A binder to this site on ClpS, the Clp protease adapter protein from Chloroflexota, faced a mixed chemical problem. Aliphatic side chains on the target's strands lay among carboxylates, a lysine and the polar residues of a helix, and covering such a surface means compensating for the water those polar groups give up. The binder here was a 115-residue nanobody. Every structure and binding outcome below was computed, and none was measured.

Target sequence: MYQTRMSVAHDTDIEKEQATRQDEAIEPRWKVIAHDDPVTTMEFVVRIMVQVFKKPHVFAEAIMWQVHNEGLSVVDTLPKTEAERRVKIATMAARLEGFPFRFTLEPAD

Starting nanobody: QLQLVESGGGLVQAGGSMRLSCAASRNIVRYRMGWHRQAPGKQRELVAKIGRKYIEYADSVKGRFTISRDNTKNTVYLQMNSLKVEDTAVYYCAAKDFISGKDYWGQGTQVTVSS

Structure prediction before any mutation:
């Protein structure tokens, strides 16, 4: 079989093609940021942090207080796909209860 | 990087008033802003801070000082009334970014209250 020159070598799950797989970068992480509003209740914010973002209750309360006092809080830092998925779930839950609670996403350095 | 530049300090007689300004190099909406001061030989102490929904003052300045912010001008103010000699200090503007966890400080402006 020919493999003349590999072109340059290229391959294959053996060498050069494998090198590309082995250089795979760590998936980028994104910050999930929750924002305050005048309608959403403090209880709902805590419940979402526990149920959707899996925070221990003490941390969920700290996030809720930071949202209330500062207007926003970083809820989590997650791979982008997972961040988007959890934000969709939390946003849908908010709308079902009539709350305008919202999130934004920002790359983690 | 957020940069903060204080202005408005100087010499004032006891009982007088002075307004400090802090100009920020970018939009300040997401930051908790504040003023701290350091008198000679003392540790830096909080004077006032202003978040989205709350303002906090040190007990020693309540009723005399007022912090405010103008987000459209990226500026924070400290109105100081009924000044006392004990208010003499270098006053620093500060910002807290809860997203990055970083604190930012200005270079300070001297306030001297003479009797």
């Amino acid at each position: 079989m020919y493999q003349t020159r590999m072109s340059v070598a290229h391959d294959t799950d053996i060498e050069k093609e494998q090198a590309t797989r082995q250089d795979e970068a760590i998936e980028p992480r994104w910050k999930v940021i929750a924002h305050d509003d005048p309608v959403t209740t403090m209880e709902f914010v805590v419940r979402i942090m526990v149920q959707v973002f899996k925070k221990p209750h003490v941390f969920a309360e700290a996030i809720m207080w930071q949202v209330h006092n500062e207007g926003l809080s970083v809820v989590d830092t997650l791979p982008k796909t997972e961040a988007e998925r959890r934000v969709k779930i939390a946003t849908m839950a908010a709308r079902l209860e009539g709350f305008p609670f919202r999130f934004t996403l920002e790359p983690a350095d | 990087q957020l940069q903060l530049v204080e202005s408005g300090g100087g010499l004032v007689q006891a009982g007088g008033s002075m307004r400090l300004s802090c100009a920020a190099s970018r939009n300040i909406v997401r930051y908790r802003m504040g003023w701290h001061r350091q008198a000679p030989g003392k540790q830096r102490e909080l004077v006032a801070k202003i978040g989205r929904k709350y303002i906090e003052y040190a007990d020693s300045v309540k009723g005399r000082f007022t912090i405010s912010r103008d987000n459209t001008k990226n500026t924070v103010y400290l109105q100081m009334n009924s000044l006392k000699v004990e208010d003499t200090a270098v006053y620093y503007c500060a910002a807290k970014d809860f997203i990055s966890g970083k604190d930012y400080w200005g270079q300070g402006t001297q306030v001297t209250v003479s009797s």

Numbering is sequential along each chain and follows no antibody scheme. Every substitution was in the nanobody, and "the parent" means the best design at that point.

## Variant 1: Arg30 to Leu

The starting design had no reliable docked structure, so the contacts of Arg30 in CDR1 were unknown. Leu at this position shifted predicted binding unfavorably. The variant could not be placed reliably either, which left the loss unexplained.

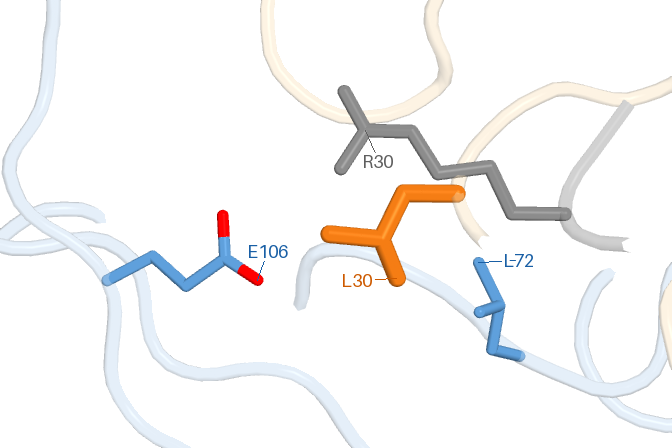
Arg30 to Leu near target Leu72 and Glu106, with the old side chain gray, the new one orange and target residues blue. In every panel, a dashed line is a polar contact in that particular model; only those that persist from model to model count as bonds in the text.

## Variant 2: Arg30 to His and Gly51 to Tyr

Arg30 to His was paired with Gly51 to Tyr in CDR2, again with no known contacts. The pair appeared to impair modelled binding. The docking stayed uncertain, and neither substitution could be blamed individually.

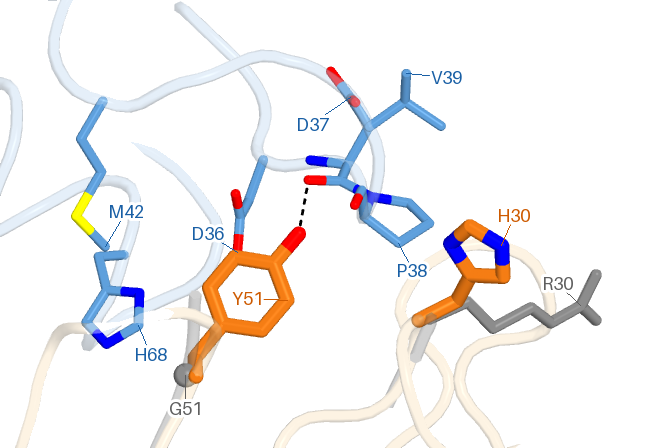
Gly51 to Tyr and Arg30 to His, with the old binder overlaid on the new pose near target Asp36, Pro38, Met42 and His68.

## Variant 3: Arg32 to Thr and Phe98 to Ile

Arg32 in CDR1 became Thr and Phe98 in CDR3 became Ile, removing a charge and an aromatic ring whose partners were undefined. The predicted consequence for complex formation was a loss. No trustworthy structure emerged to show why.

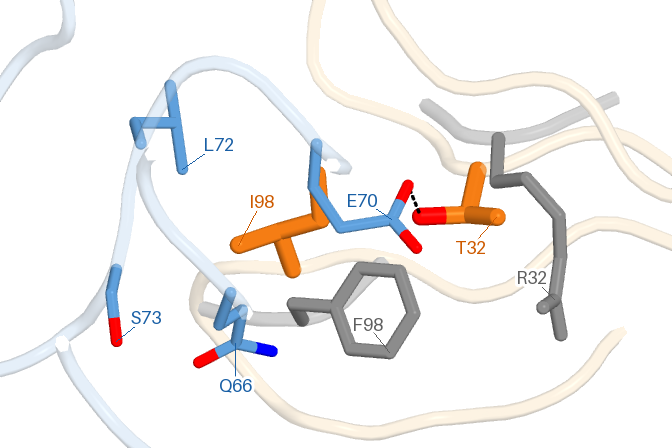
Arg32 to Thr and Phe98 to Ile, with target Gln66, Glu70, Leu72 and Ser73.

## Variant 4: Tyr54 to Ser

Tyr54 in CDR2, also without assignable contacts, was cut down to Ser. Binding dropped, according to the model. The binding mode remained unresolved, and the starting design stayed the parent.

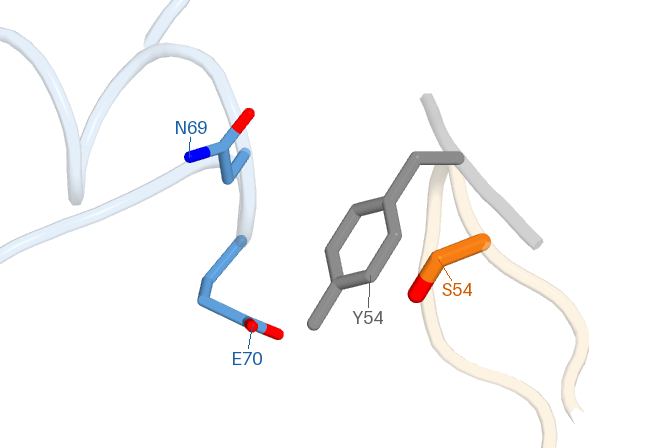
Tyr54 to Ser beside target Asn69 and Glu70.

## Variant 5: Lys53 to Arg

Lys53 to Arg exchanged one cation for another at a CDR2 position with no established partners. With this substitution, the nanobody was predicted to grip ClpS more tightly than the parent did.

The complex could now be modelled with confidence. Arg53 formed a salt bridge with target Asp36, lay against target His68 and hydrogen bonded to its backbone, and made a main-chain hydrogen bond with the backbone of target Asn69. Guanidinium offers hydrogen bonds in more directions within one plane than lysine's amine, which plausibly let it link the acidic loop to the helix. Arg53 was carried forward.

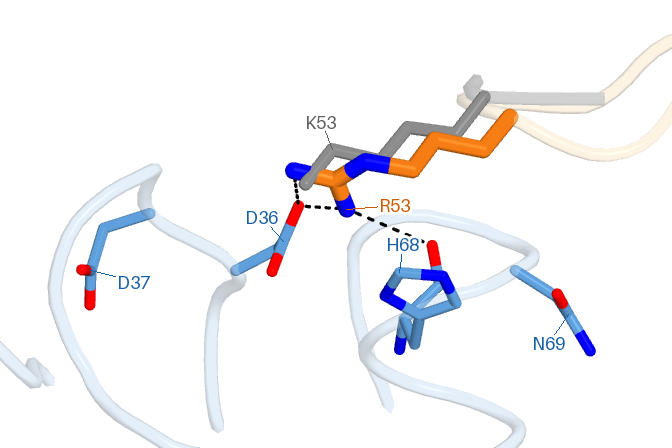
Lys53 to Arg among target Asp36, Asp37, His68 and Asn69.

## Variant 6: Ile99 to Arg

In the new parent, Ile99 of CDR3 rested on target Ile33, Leu72, Val74 and Glu106, while its backbone hydrogen bonded to target Lys31. Placing Arg there shifted predicted binding very unfavorably, and the docking became uncertain again. A long, charged side chain probably fitted poorly on this mostly aliphatic patch of strands.

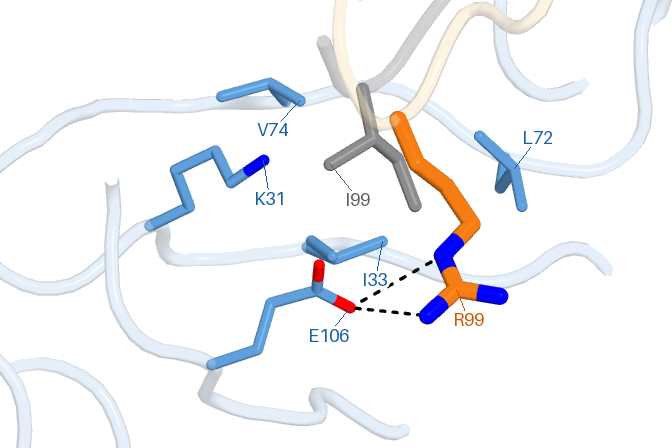
Ile99 to Arg, with target Lys31, Ile33, Leu72, Val74 and Glu106.

## Variant 7: Arg30 to Tyr

Arg30 formed a salt bridge with target Glu106. Substituting Tyr appeared to have essentially no effect on computed binding.

Tyr30 leaned on target Leu72 instead, and binder Tyr54 gained packing and a hydrogen bond with target Glu70. Meanwhile, binder Arg32 lost its packing against Glu70, and Arg53 its backbone bond with target Asn69. These changes may have cancelled out, suggesting that the Arg30 salt bridge was replaceable. The parent kept Arg30.

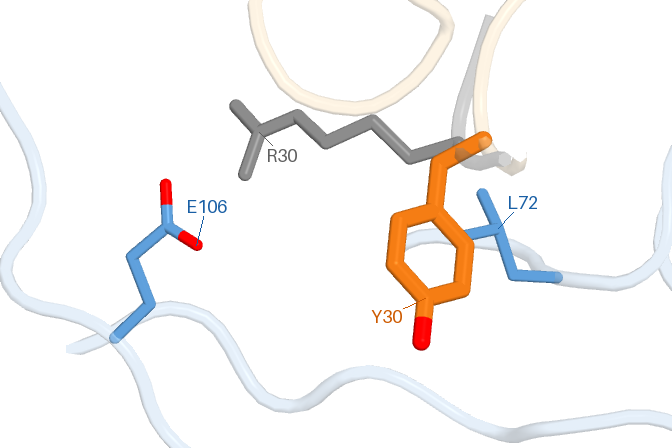
Arg30 to Tyr beside target Leu72 and Glu106.

## Variant 8: Phe98 to Tyr

Phe98 to Tyr added a hydroxyl to a ring that lay against Gln66 and Glu70 on the target helix. For complex formation, the predicted result was a large loss. No dependable placement remained, so I could only guess that the hydroxyl lacked room or a hydrogen-bonding partner.

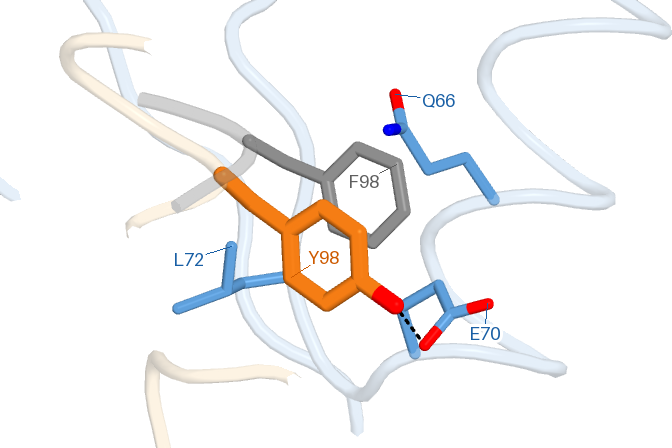
Phe98 to Tyr near target Gln66, Glu70 and Leu72.

## Variant 9: Arg30 to His and Ile99 to Asn

His replaced Arg30, the partner of target Glu106, while Asn replaced Ile99 on the aliphatic patch. Binding fell steeply in the model, and the complex lost its defined geometry. Putting a polar amide on the target's nonpolar side chains was a plausible cause, although neither substitution was tested alone.

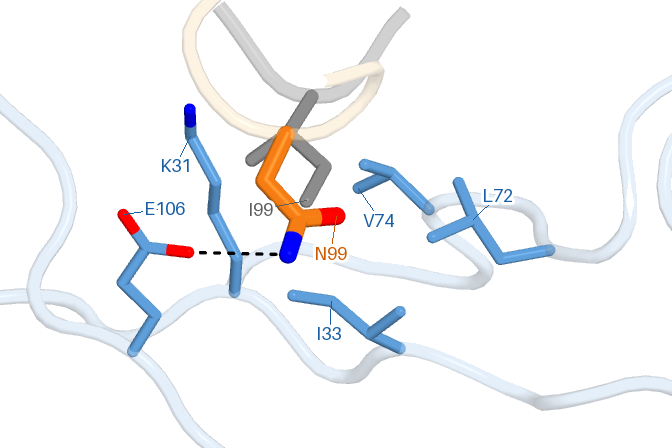
Ile99 to Asn, with target Lys31, Ile33, Leu72, Val74 and Glu106.

## Variant 10: Arg32 to Ile

Arg32 lay along target Glu70 and formed a salt bridge with it. Once it became Ile, the nanobody was expected to hold ClpS far more loosely than the parent did. The new contacts could not be determined, but a short, branched hydrocarbon cannot pair with a carboxylate, which likely mattered.

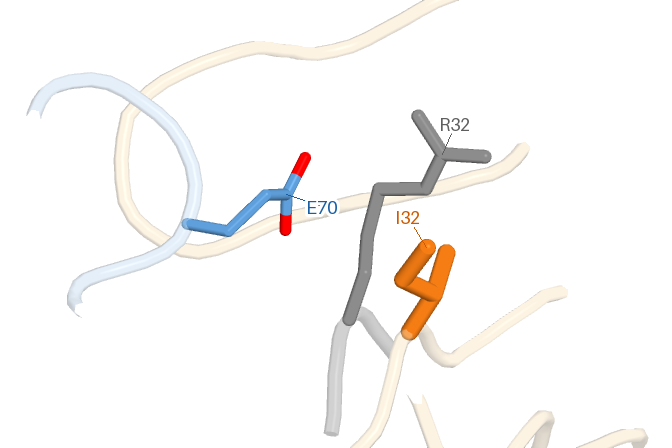
Arg32 to Ile next to target Glu70.

## Variant 11: Ile99 to Phe

Ile99 to Phe kept a nonpolar residue over target Ile33, Leu72 and Val74, but made it larger and flat. In the parent, this moved predicted binding sharply for the worse and left no credible docking. Hydrophobicity alone was apparently insufficient, and the patch seemed to select for size or shape too.

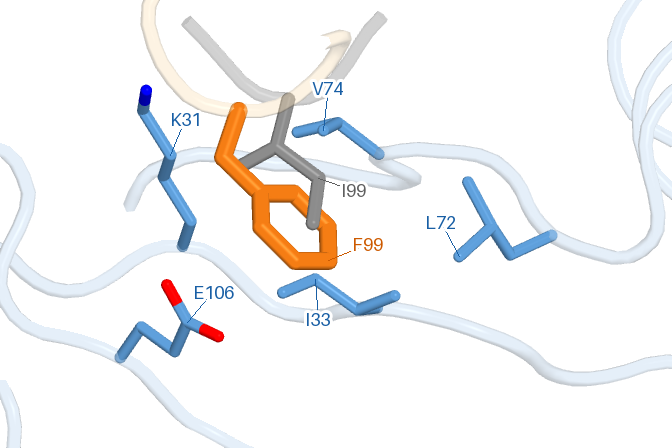
Ile99 to Phe among target Lys31, Ile33, Leu72, Val74 and Glu106.

## Variant 12: Arg32 to Asn

Arg32 to Asn replaced the cation facing target Glu70 with a neutral amide. This appeared to impair modelled binding severely, and the nanobody's position became unclear. With both Ile and Asn faring badly, the likely requirement was arginine's charge, its reach, or both.

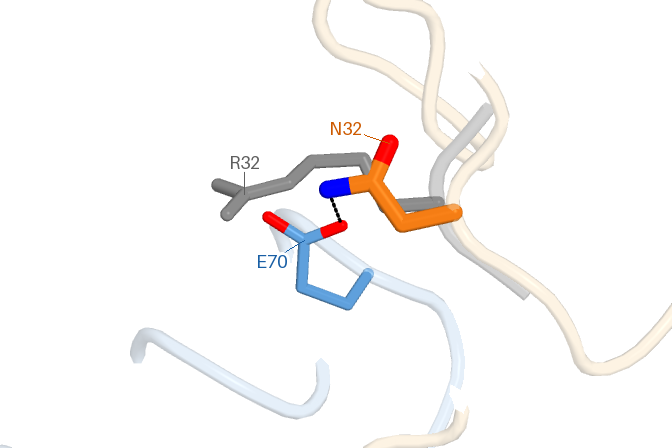
Arg32 to Asn next to target Glu70.

## Variant 13: Arg30 to Thr and Arg52 to Gly

Arg30, paired with target Glu106, became Thr, and Arg52 in CDR2 became Gly. Arg52 had packed against target Asp36, Glu70 and Gly71, with a salt bridge to Asp36 and a backbone-to-backbone hydrogen bond with target Asn69.

The computed consequence for the complex was a large loss, with no reliable structure to inspect. Stripping cations from an acidic site and loosening CDR2 with a glycine could both have contributed, but their effects could not be separated.

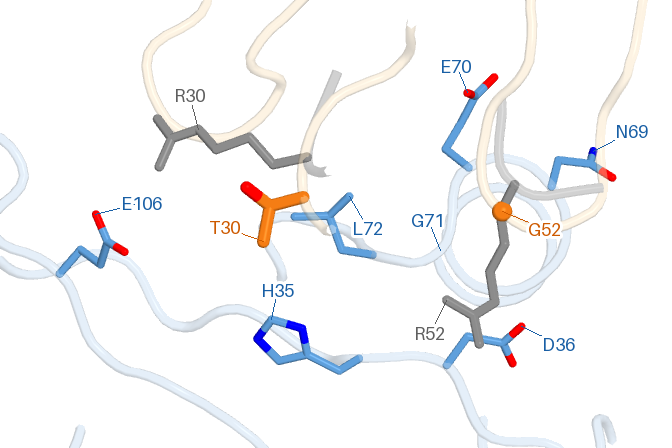
Arg52 to Gly and Arg30 to Thr, with target residues including Asp36, Asn69, Glu70, Gly71 and Glu106.

## Variant 14: Arg52 to Lys

Lys was tried in place of Arg52, between target Asp36, Glu70 and Gly71. Binding rose, according to the model.

Lys52 kept the same packing, the Asp36 salt bridge and the backbone bond with target Asn69, while binder Arg32 stopped packing against Glu70. These contacts did not explain the gain, though the slimmer lysine may have fitted more easily beside Arg53. The new parent carried Lys52 and Arg53.

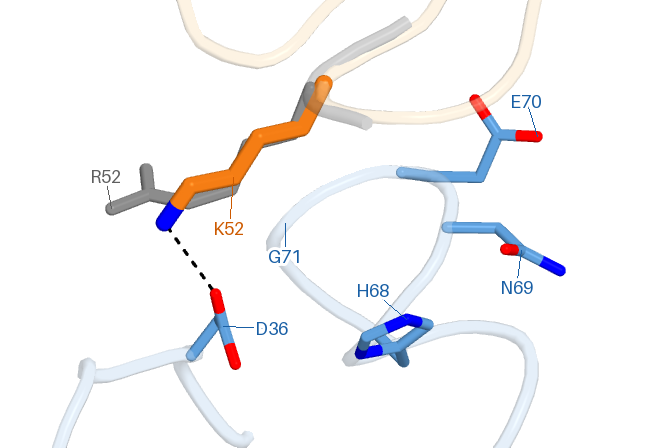
Arg52 to Lys among target Asp36, His68, Asn69, Glu70 and Gly71.

## Variant 15: Ile99 to Leu

Ile99, still touching target Ile33, Leu72, Val74 and Glu106, was changed to its isomer Leu. The resulting nanobody was predicted to grip far more loosely than the parent.

Leu99 retained the backbone hydrogen bond to target Lys31 and the aliphatic contacts, losing only the contact with Glu106. That small difference hardly accounted for so large a drop. Isoleucine's beta branch may have filled the surface better or helped shape CDR3.

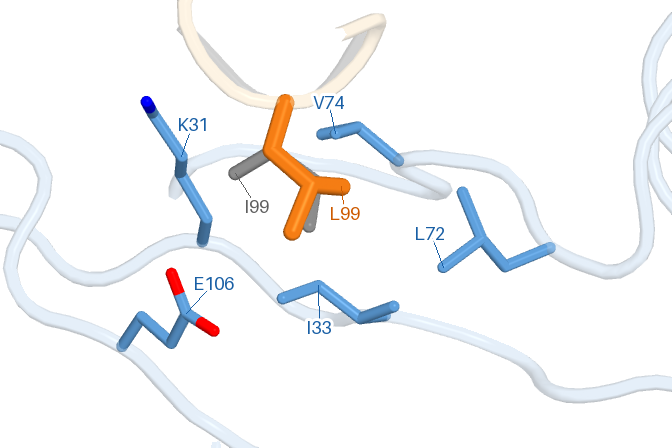
Ile99 to Leu, with target Lys31, Ile33, Leu72, Val74 and Glu106.

## Variant 16: Ile99 to Arg with Lys52 present

Arg again replaced Ile99 on the aliphatic patch, this time in the parent carrying Lys52. It produced a strongly unfavorable shift in predicted binding.

Arg99 kept the backbone bond to target Lys31 and contact with Ile33 and Leu72, but left Val74 and formed a salt bridge with Glu106. Binder Arg30 lost its own bridge to Glu106 and settled against Leu72. Binder Arg32 lost its bridge to target Glu70, where Tyr54 gained packing and a hydrogen bond. The new ion pair seemed to come at the expense of existing ones and of nonpolar fit, and Ile99 stayed.

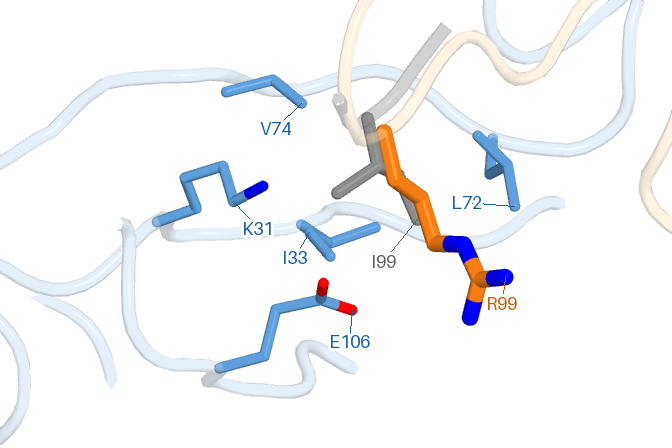
Ile99 to Arg near target Lys31, Ile33, Leu72, Val74 and Glu106.

## Variant 17: Phe98 to Met and Ser100 to Tyr

In CDR3, Phe98 became Met and Ser100 became Tyr. In this parent, Phe98 rested on target Glu70, and Ser100 only grazed target Lys31. Together the substitutions appeared to improve predicted binding greatly.

Met98 kept the Glu70 contact. Tyr100 spread across target Lys31, Pro107 and Asp109, hydrogen bonding to Glu106 and the backbone of Pro107, while binder Ile99 no longer touched Glu106. The tyrosine's added surface and polar contacts offered a likely explanation, but the flexible methionine could also have contributed, and neither was tested alone. Both were kept.

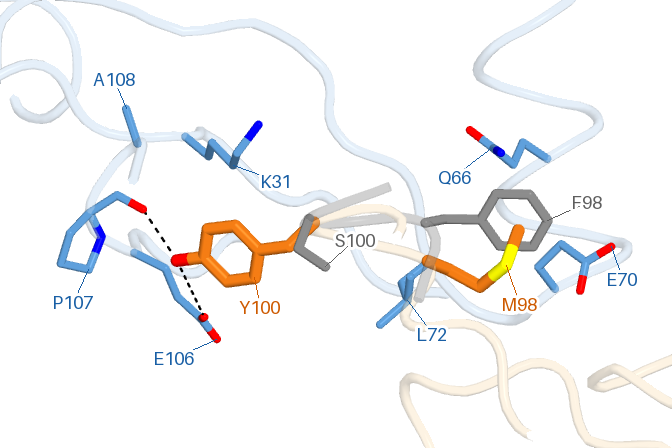
Phe98 to Met and Ser100 to Tyr, with target residues including Lys31, Glu70, Glu106 and Pro107.

## What the predictions favored

The best design was variant 17, which differed from the start by Arg52 to Lys, Lys53 to Arg, Phe98 to Met and Ser100 to Tyr. It ranked far above the start in predicted binding and had a confidently modelled interface.

Its sequence: QLQLVESGGGLVQAGGSMRLSCAASRNIVRYRMGWHRQAPGKQRELVAKIGKRYIEYADSVKGRFTISRDNTKNTVYLQMNSLKVEDTAVYYCAAKDMIYGKDYWGQGTQVTVSS

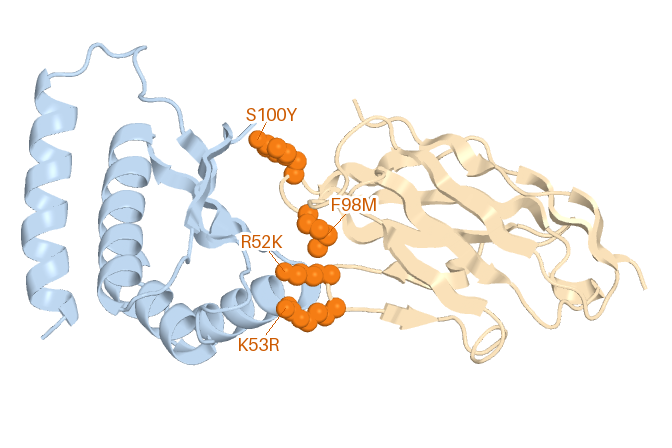
The final complex, with ClpS pale blue, the nanobody pale orange and side chains that differ from the start as orange spheres.

The predictions favored long cations opposite the target's carboxylates: binder Arg32 at Glu70, and Lys52 and Arg53 at Asp36, supported by main-chain hydrogen bonds from positions 52 to 54 with target Asn69. The choice of cation mattered, with Lys preferred at 52 and Arg at 53. Position 30 accepted either Arg facing target Glu106 or Tyr against Leu72.

In CDR3, the models favored Ile99 over target Ile33, Leu72 and Val74, flanked by the combination of a nonpolar Met98 against Glu70 and an aromatic, hydrogen-bonding Tyr100 reaching Glu106 and Pro107. They argued most strongly against shorter neutral residues at 32, Tyr at 98, removing the cations at 30 and 52 together, and every replacement tried for Ile99, even Leu.